Target, a thioredoxin-like fold domain-containing protein from Caldivirga: MEVIVITASWDVHLGFIKYHCRRLLRKGIPCEVTMINNNDAKELLIKYGVKNGIIRIPTVLVLSKNGVNVIDVYQLRSL

Starting antibody Fv, numbered sequentially along each chain: VH: EVQLQQSGAELVKAGASVKLSCPASGLSHPSPFLHWVKQRPEQGLEWIGRIIRVTGITKFDPKFQGKATITADTSSNTAYLQLSSLTSEDTAVYYCARTLNKALYYWGQGTTLTVSS VL: DIQMTQSSSSFSVSLGDRVTITCKATEDIDDKVAWYQQKPGSAPRLLISGEEILQTGVPSRFSGSGSGKDYTLSITSLQTEDVATYYCQQIYNTPRTFGGGTKLEIK

Co-folded model of the target and the binder:
Amino acid sequence: MEVIVITASWDVHLGFIKYHCRRLLRKGIPCEVTMINNNDAKELLIKYGVKNGIIRIPTVLVLSKNGVNVIDVYQLRSL
Amino acid sequence: EVQLQQSGAELVKAGASVKLSCPASGLSHPSPFLHWVKQRPEQGLEWIGRIIRVTGITKFDPKFQGKATITADTSSNTAYLQLSSLTSEDTAVYYCARTLNKALYYWGQGTTLTVSS
Amino acid sequence: DIQMTQSSSSFSVSLGDRVTITCKATEDIDDKVAWYQQKPGSAPRLLISGEEILQTGVPSRFSGSGSGKDYTLSITSLQTEDVATYYCQQIYNTPRTFGGGTKLEIK
Repeated sequence: MEVIVITASWDVHLGFIKYHCRRLLRKGIPCEVTMINNNDAKELLIKYGVKNGIIRIPTVLVLSKNGVNVIDVYQLRSL
Repeated sequence: EVQLQQSGAELVKAGASVKLSCPASGLSHPSPFLHWVKQRPEQGLEWIGRIIRVTGITKFDPKFQGKATITADTSSNTAYLQLSSLTSEDTAVYYCARTLNKALYYWGQGTTLTVSS
Repeated sequence: DIQMTQSSSSFSVSLGDRVTITCKATEDIDDKVAWYQQKPGSAPRLLISGEEILQTGVPSRFSGSGSGKDYTLSITSLQTEDVATYYCQQIYNTPRTFGGGTKLEIK
């Protein structure tokens, strides 16, 4: 299991994201925070970050052997 | 122990193509990003590109567009670098590497490619 | 695209020296730099990352510093095993470009 968080410098969740991403790293779970202006982020947002025509910031992806799941940002705490 | 066990040395004629492999073993929590890095003899490191293994999405340095193709087989936990229309400039050691929080933490031992005329 | 420049291609050093290796980016990379050590015949090894990663097995004599476009790798009290080539890499955006490398050689 690996986690990618796509966010922005203005995201009110940024502190929460960084805290839990660091916690996951200490548990041996890769967690990467990527900004929306990053080329990787744009490609992932197009594929996973749009729901009902709305780009979701932050977008939290959980990557596994079976594919990619989009989760709510507050579910980072439960990982 | 984490290991990226790259394929053995290759000697290939100019104009041909080659496909280098990077199977992984011992990885408990591998990054989905797998990167390829080129190093010509007595030269520095050049970032070629990366693949997001589970999606197949790739990104390349513009210098390698049209030269390099990166693929992955998630069932075998193996990534591949294909190089086309080989020239003497493609003679190099090719490393695969996996990230931990964006930094290249896990490195393969490198595959030496020699392109002959 | 972001270019990384290491101003010195080599240094002649003595055991016990303090060595400072510099790397300059063409753009502000927000401390998103990595430093690698490479010995002849071996793959590079990650030493220092600007991301919040704890590095195991890296001696405390290695340290990284800098901000904006300007970054340094410092080695205090150089040891024989520190003789190698050192590369910076920006990990801010793709392409993830490397610096040209700095080789340490014993006087």

All structures and binding effects described here are computed predictions, and none has been measured.

Annotation for VH Arg53Tyr: predicted to be affinity-enhancing. Neither side chain at this CDR-H2 position holds a steady contact with the target. Elsewhere, VL Asn93 gains a hydrogen bond to the backbone of target Asn37, while VH Lys59 loses its salt bridge to target Glu43. These changes do not clearly explain the gain. The variant becomes the parent sequence.

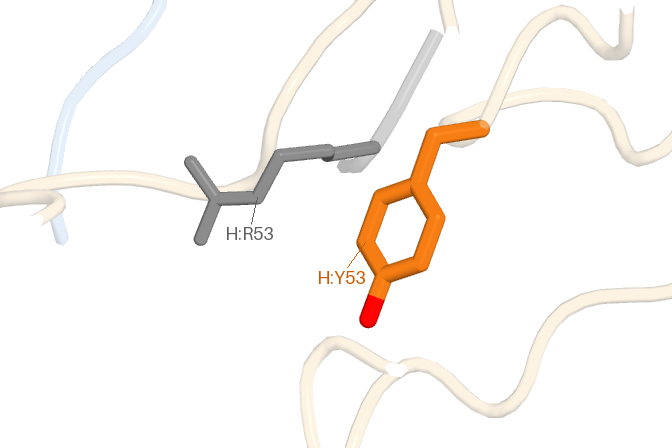
VH Arg53Tyr, with the old side chain gray and the new one orange; target residues are blue in the close-ups, but none is near enough to appear here. Each close-up shows one of several predicted models, with close polar atoms joined by dashes; some don't hold up in repeat predictions, and the text doesn't count them.

What VH Pro32Phe + VH Tyr53Glu + VL Asn93Asp does is boost predicted binding substantially. In CDR-H1, Pro32 rests against target Glu2, Ile4 and Leu63; the larger phenylalanine keeps these contacts and also reaches Leu44 and Leu61. VH Glu53 makes no steady contact. In CDR-L3, Asp93 gives up the backbone bond to target Asn37, adds a hydrogen bond to Asn38 and stays bonded to Asn39. Fuller coverage of a hydrophobic patch is a plausible reason for the gain, although no mutation is isolated. All three enter the parent sequence.

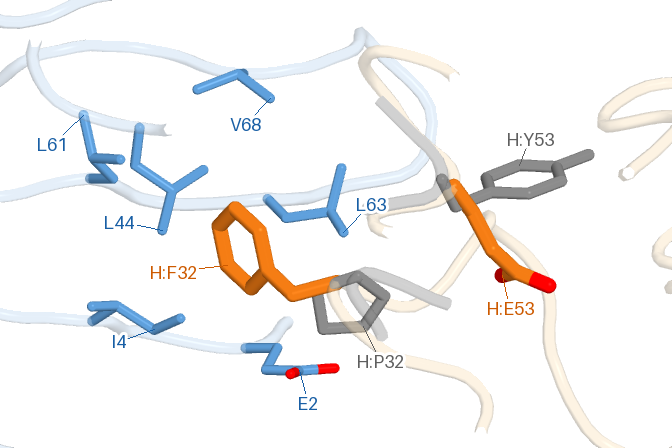
VH Pro32Phe and VH Tyr53Glu, with target Glu2, Ile4, Leu44, Leu61, Leu63 and Val68.

With VH Phe33Ile + VH Ile52Lys + VH Ile57Tyr in place, predicted binding falls sharply. Phe33 lies against target Ile4 and Asp40, Ile52 against Glu43 and Leu44, and Ile57 against Glu43. The pose shifts, and the only remnant from these positions is Lys52 grazing target Asp40. The loss of nonpolar packing across CDR-H1 and CDR-H2 probably contributes. The parent sequence stays.

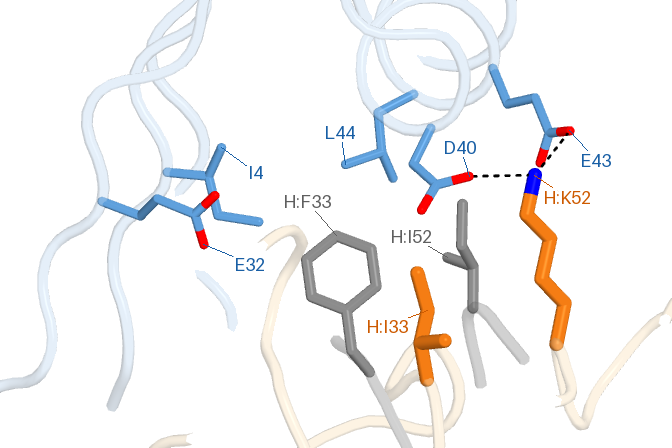
VH Phe33Ile and VH Ile52Lys, with target Ile4, Glu32, Asp40, Glu43 and Leu44.

The VH Pro30Ile variant shows essentially unchanged predicted binding. The CDR-H1 proline only brushes target Leu63, and isoleucine finds no steady partner. As the pose shifts, neighbors trade contacts: VH Phe32, for example, leaves target Ile4 and gains Ser64. The exchanges may roughly cancel, and the mutation is not kept.

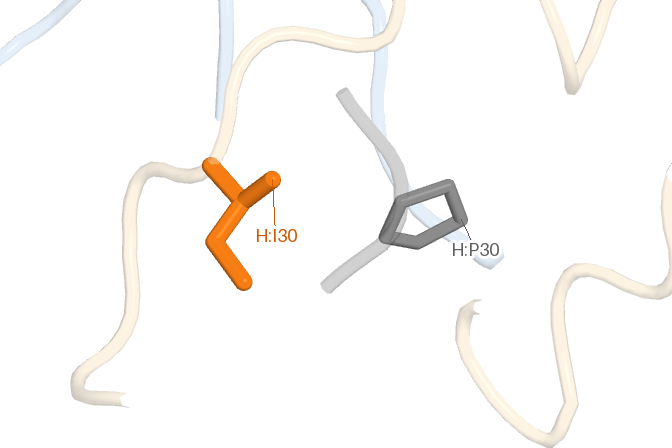
VH Pro30Ile, with the old binder overlaid on the new pose and no target residue near enough to draw.

VH Ile52Asp + VH Thr55Ile leaves the antibody a much weaker binder in the model. Ile55 adds target Tyr48 to threonine's contact with Lys47, but Asp52 barely reaches Leu44, and VH Arg50 loses its salt bridge to target Glu43. A carboxylate is likely a poor replacement for isoleucine beside a leucine and an acidic residue. Both mutations are dropped.

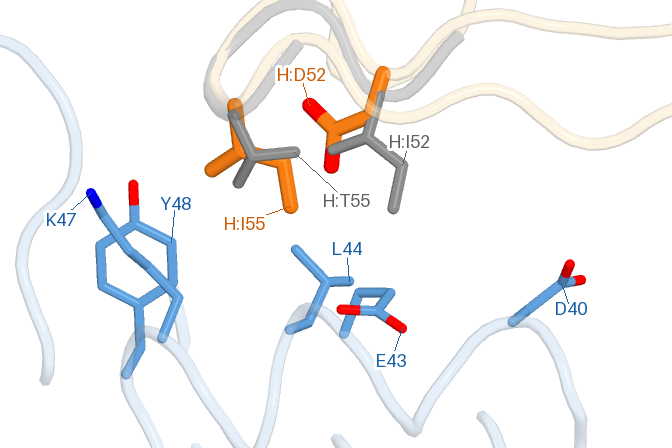
VH Thr55Ile and VH Ile52Asp, with target Asp40, Glu43, Leu44, Lys47 and Tyr48.

Annotation for VL Thr94Gln: predicted to be affinity-reducing. The CDR-L3 threonine hydrogen-bonds to target Asn39, in part through its own backbone. Glutamine bonds to and lies against Asp40 instead, and VL Asp93 loses its bond to target Asn38. The longer side chain seems to disturb a close-fitting polar network. Threonine stays.

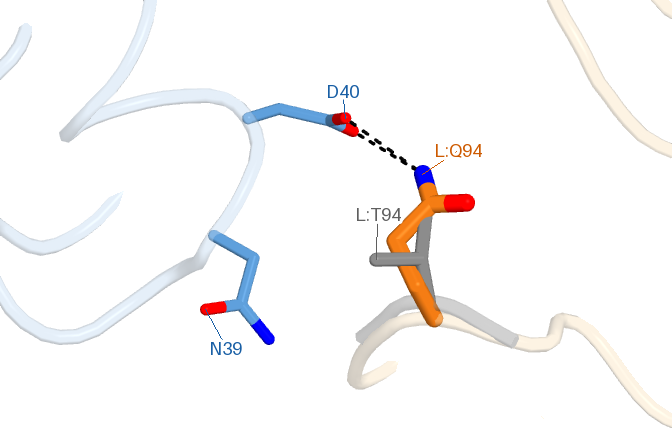
VL Thr94Gln, with target Asn39 and Asp40.

What VH Phe33Asn + VL Glu52Leu + VL Asp93Tyr does is leave predicted binding about where it was. VH Asn33 gives up the packing on target Ile4 and Asp40, and CDR-L2 Leu52 loses glutamate's salt bridges to target Arg22 and Arg26. VL Tyr93 still touches target Asn38 and Asn39, without hydrogen bonds. In the shifted pose, VH Phe32 gains target Ser64 and Lys65, but the contacts do not readily explain how these losses are tolerated. The parent sequence is retained.

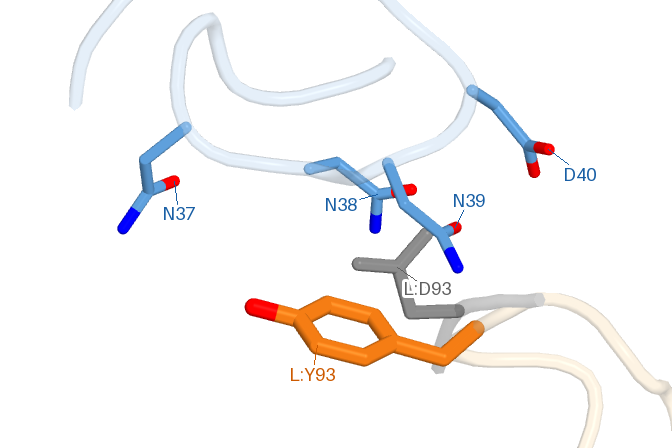
VL Asp93Tyr, with target Asn37, Asn38, Asn39 and Asp40.

With VH Ser28Leu + VH Phe32Tyr + VH Thr55Gln in place, predicted binding drops steeply. The model cannot place this variant on the target with confidence, so its contacts cannot be read. In the parent sequence, Ser28 grazes target Lys65, Thr55 touches Lys47, and Phe32 sits among Ile4 and the leucines. A tyrosine hydroxyl could be costly in that nonpolar patch, but this is conjecture. None is carried forward.

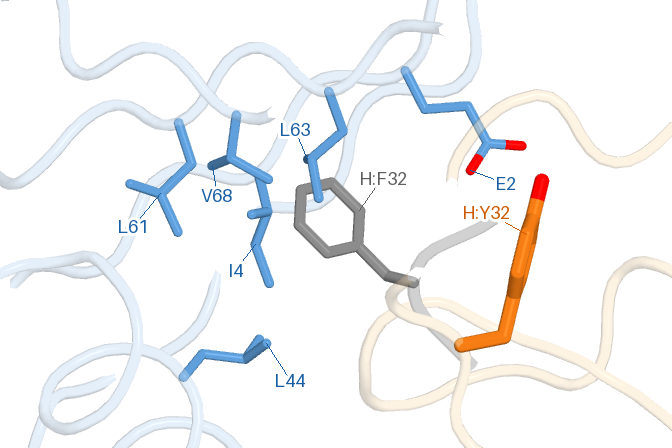
VH Phe32Tyr, with target Glu2, Ile4, Leu44, Leu61, Leu63 and Val68.

The VH Pro30Leu + VH Asn101Ile + VL Thr94Ser variant shows reduced predicted binding. Leu30, like proline, hardly touches target Leu63. In CDR-H3, Asn101 skims target Leu25 and Cys31 to Val33, whereas Ile101 packs against Ile4, Thr34, Ala41 and Leu44 and bonds to Glu32 through its backbone. The pose moves, however: VH Phe33 leaves target Ile4, VH Ile52 leaves target Leu44, and VL Ser94 has no steady contact. The new packing may simply displace existing packing. The variant is discarded.

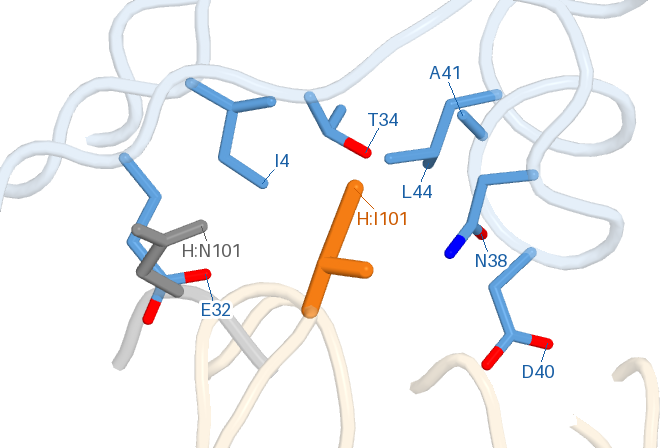
VH Asn101Ile, with the old binder overlaid on the new pose and target Ile4, Glu32, Thr34, Asn38, Asp40, Ala41 and Leu44.

VH Ser28Trp + VH Val54Trp leaves the antibody a far weaker binder by prediction. Trp28 makes fuller contact with target Lys65 than serine does. In CDR-H2, Val54 nestles against target Tyr48, Leu63 and Val68, while Trp54 lies on Leu44 and Lys47 instead, suggesting that the indole is too large for valine's site. Neither is kept.

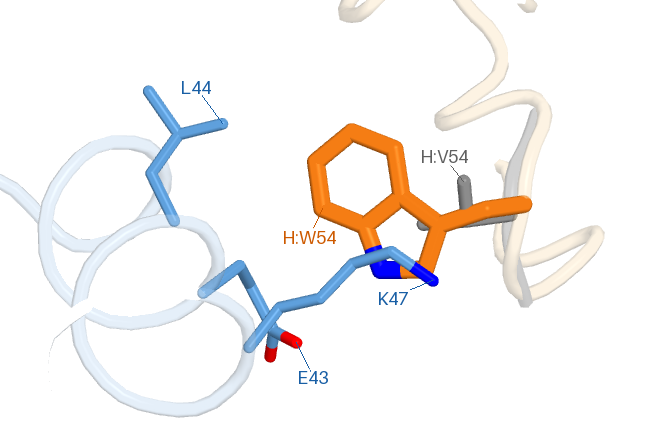
VH Val54Trp, with the old binder overlaid on the new pose and target Glu43, Leu44 and Lys47.

Annotation for VH Ser31Val + VH Thr55Gln: predicted to be strongly affinity-reducing. Val31 loses serine's light contact with target Glu2 and Leu63. Gln55 exchanges packing on target Lys47 for a hydrogen bond to the Glu43 backbone, and VH Phe32 trades target Leu61 for Val68. These modest changes do not account for so large a drop. The parent sequence stands.

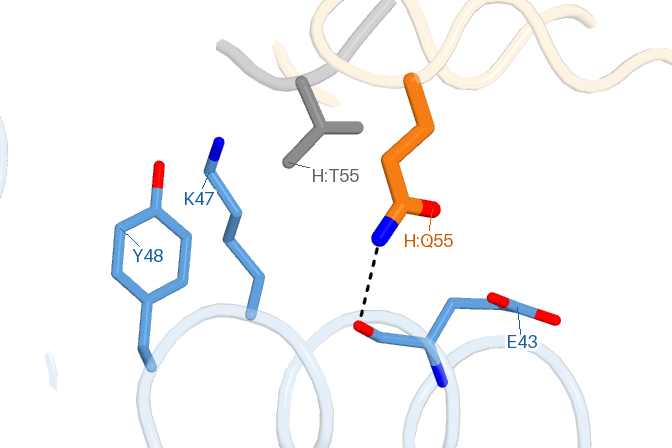
VH Thr55Gln, with target Glu43, Lys47 and Tyr48.

What VH Phe32Lys + VH Arg50Asn does is reduce predicted binding. In a shifted pose, Lys32 touches target Leu63 and Ser64 and bonds to Glu2 through its backbone, but lacks the ring's contacts with Ile4, Leu44 and Leu61. In CDR-H2, Asn50 loses arginine's salt bridges to target Asp40 and Glu43. Either loss could be responsible, and both mutations are dropped.

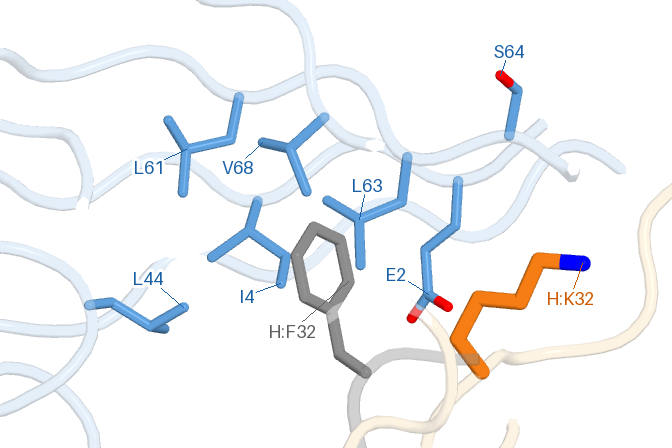
VH Phe32Lys, with target Glu2, Ile4, Leu44, Leu61, Leu63, Ser64 and Val68.

With VH Ser31Phe + VL Glu52Val in place, predicted binding falls heavily. VH Phe31 finds no steady contact, and VL Val52 touches target Leu25 in place of the salt bridges to Arg22 and Arg26. Those bridges also vanish in the neutral variant containing VL Glu52Leu, so suspicion leans toward the bulk at VH 31, without proof. The parent sequence is unchanged.

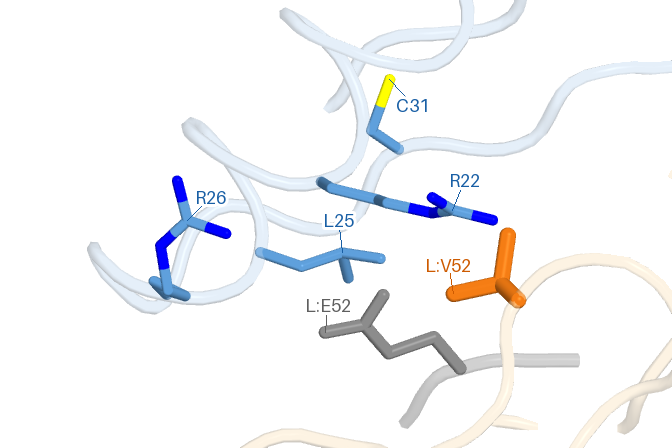
VL Glu52Val, with target Arg22, Leu25, Arg26 and Cys31.

The VH His29Asn + VL Thr94Ser variant shows improved predicted binding. In CDR-H1, Asn29 gives up histidine's packing on target Met1, Ser64 and Lys65, keeps the hydrogen bond to the Met1 backbone and adds one to the Gly28 backbone. VL Ser94 keeps a backbone bond to target Asn39 and adds bonds to Asp40. The pose shifts, taking VH Phe32 off target Ile4 and Leu61 and onto Ser64. The added hydrogen bonds may explain the gain, though Ser94 makes none in the earlier variant containing it, so its role appears to depend on context. Both mutations join the parent sequence.

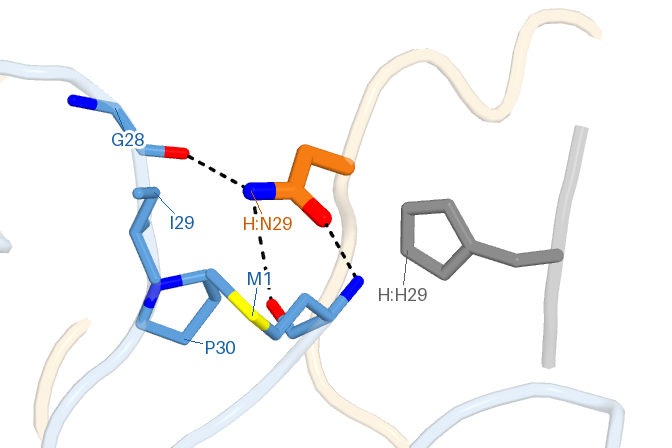
VH His29Asn, with the old binder overlaid on the new pose and target Met1, Gly28, Ile29 and Pro30.

VH Pro30Gln + VH Thr55Lys + VL Pro95Ser leaves the antibody a much weaker binder, as modelled. VH Gln30 makes only glancing contacts, and VL Ser95 loses proline's faint touch on target Asn39. VH Lys55 keeps target Tyr48 and reaches Val68, but loses threonine's backbone bond to Lys47. VH Asn29 also loses its bond to target Met1. Replacing the prolines may loosen the loops, but the causes cannot be separated. The variant is set aside.

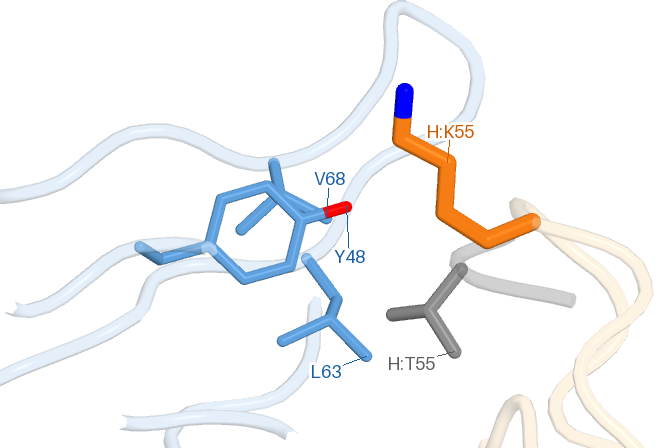
VH Thr55Lys, with target Tyr48, Leu63 and Val68.

Annotation for VH Ser31Tyr + VL Tyr92Thr: predicted to be affinity-reducing. VH Tyr31 trades serine's hydrogen bond to target Glu2 for packing on Pro30, and nearby VH Asn29 loses its bonds to the target backbone. In CDR-L3, Thr92 keeps the backbone bond to target Asn38 but not the ring's packing against it. Disruption of the CDR-H1 hydrogen bonds is a plausible cause. Neither mutation is adopted.

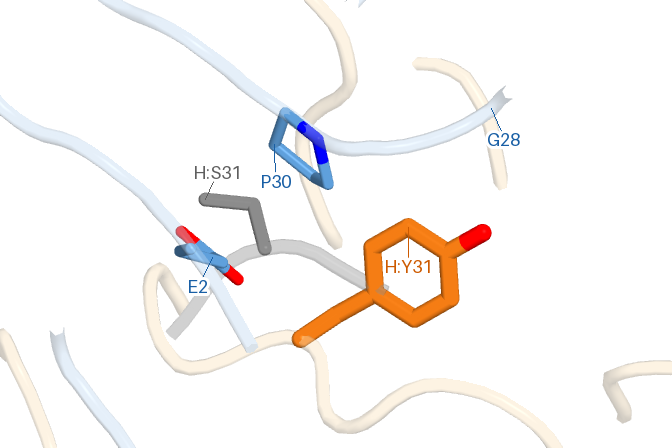
VH Ser31Tyr, with target Glu2, Gly28 and Pro30.

The best design carries VH His29Asn + VH Pro32Phe + VH Arg53Glu + VL Asn93Asp + VL Thr94Ser. It has a confidently modelled interface and is predicted to bind far better than the starting antibody.

Final sequence: VH: EVQLQQSGAELVKAGASVKLSCPASGLSNPSFFLHWVKQRPEQGLEWIGRIIEVTGITKFDPKFQGKATITADTSSNTAYLQLSSLTSEDTAVYYCARTLNKALYYWGQGTTLTVSS VL: DIQMTQSSSSFSVSLGDRVTITCKATEDIDDKVAWYQQKPGSAPRLLISGEEILQTGVPSRFSGSGSGKDYTLSITSLQTEDVATYYCQQIYDSPRTFGGGTKLEIK

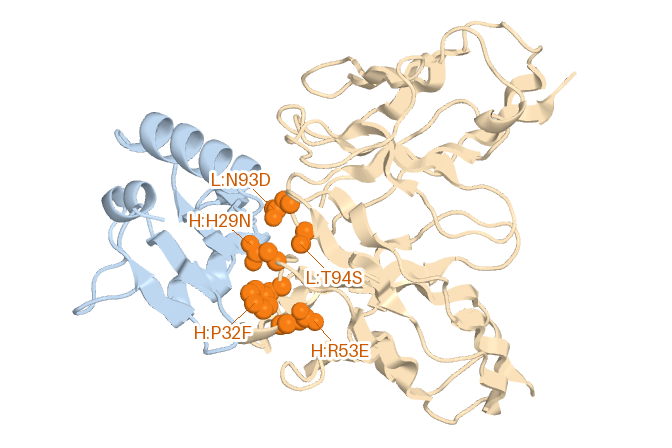
The final complex, with the target pale blue, the binder pale orange and the side chains that differ from the start as orange spheres.

The predictions favor nonpolar cover for target Ile4, Leu44, Tyr48 and Leu63, supplied by phenylalanines at VH 32 and 33, compact aliphatic residues at VH 52, 54 and 57, and threonine at VH 55. Around this patch they favor small hydrogen-bonding residues: VH Asn29 for the target's Met1 and Gly28 backbone, VH Ser31 for target Glu2, and VL Asp93 and Ser94 along target Asn38 to Asp40. VH Arg50, VH Lys59 and VL Arg96 supply positive charge for target Asp40, Glu43 and Glu32. VL Glu52 pairs with target Arg22, although one variant changes it, along with VH Phe33 and VL Asp93, at no net predicted cost.

The modelled results argue against glutamine at VL 94. Less certainly, because these mutations appear only in combinations, they disfavor larger residues at VH 28, 31, 54 and 55, lysine or tyrosine at VH 32, charge at VH 52, and loss of VH Arg50.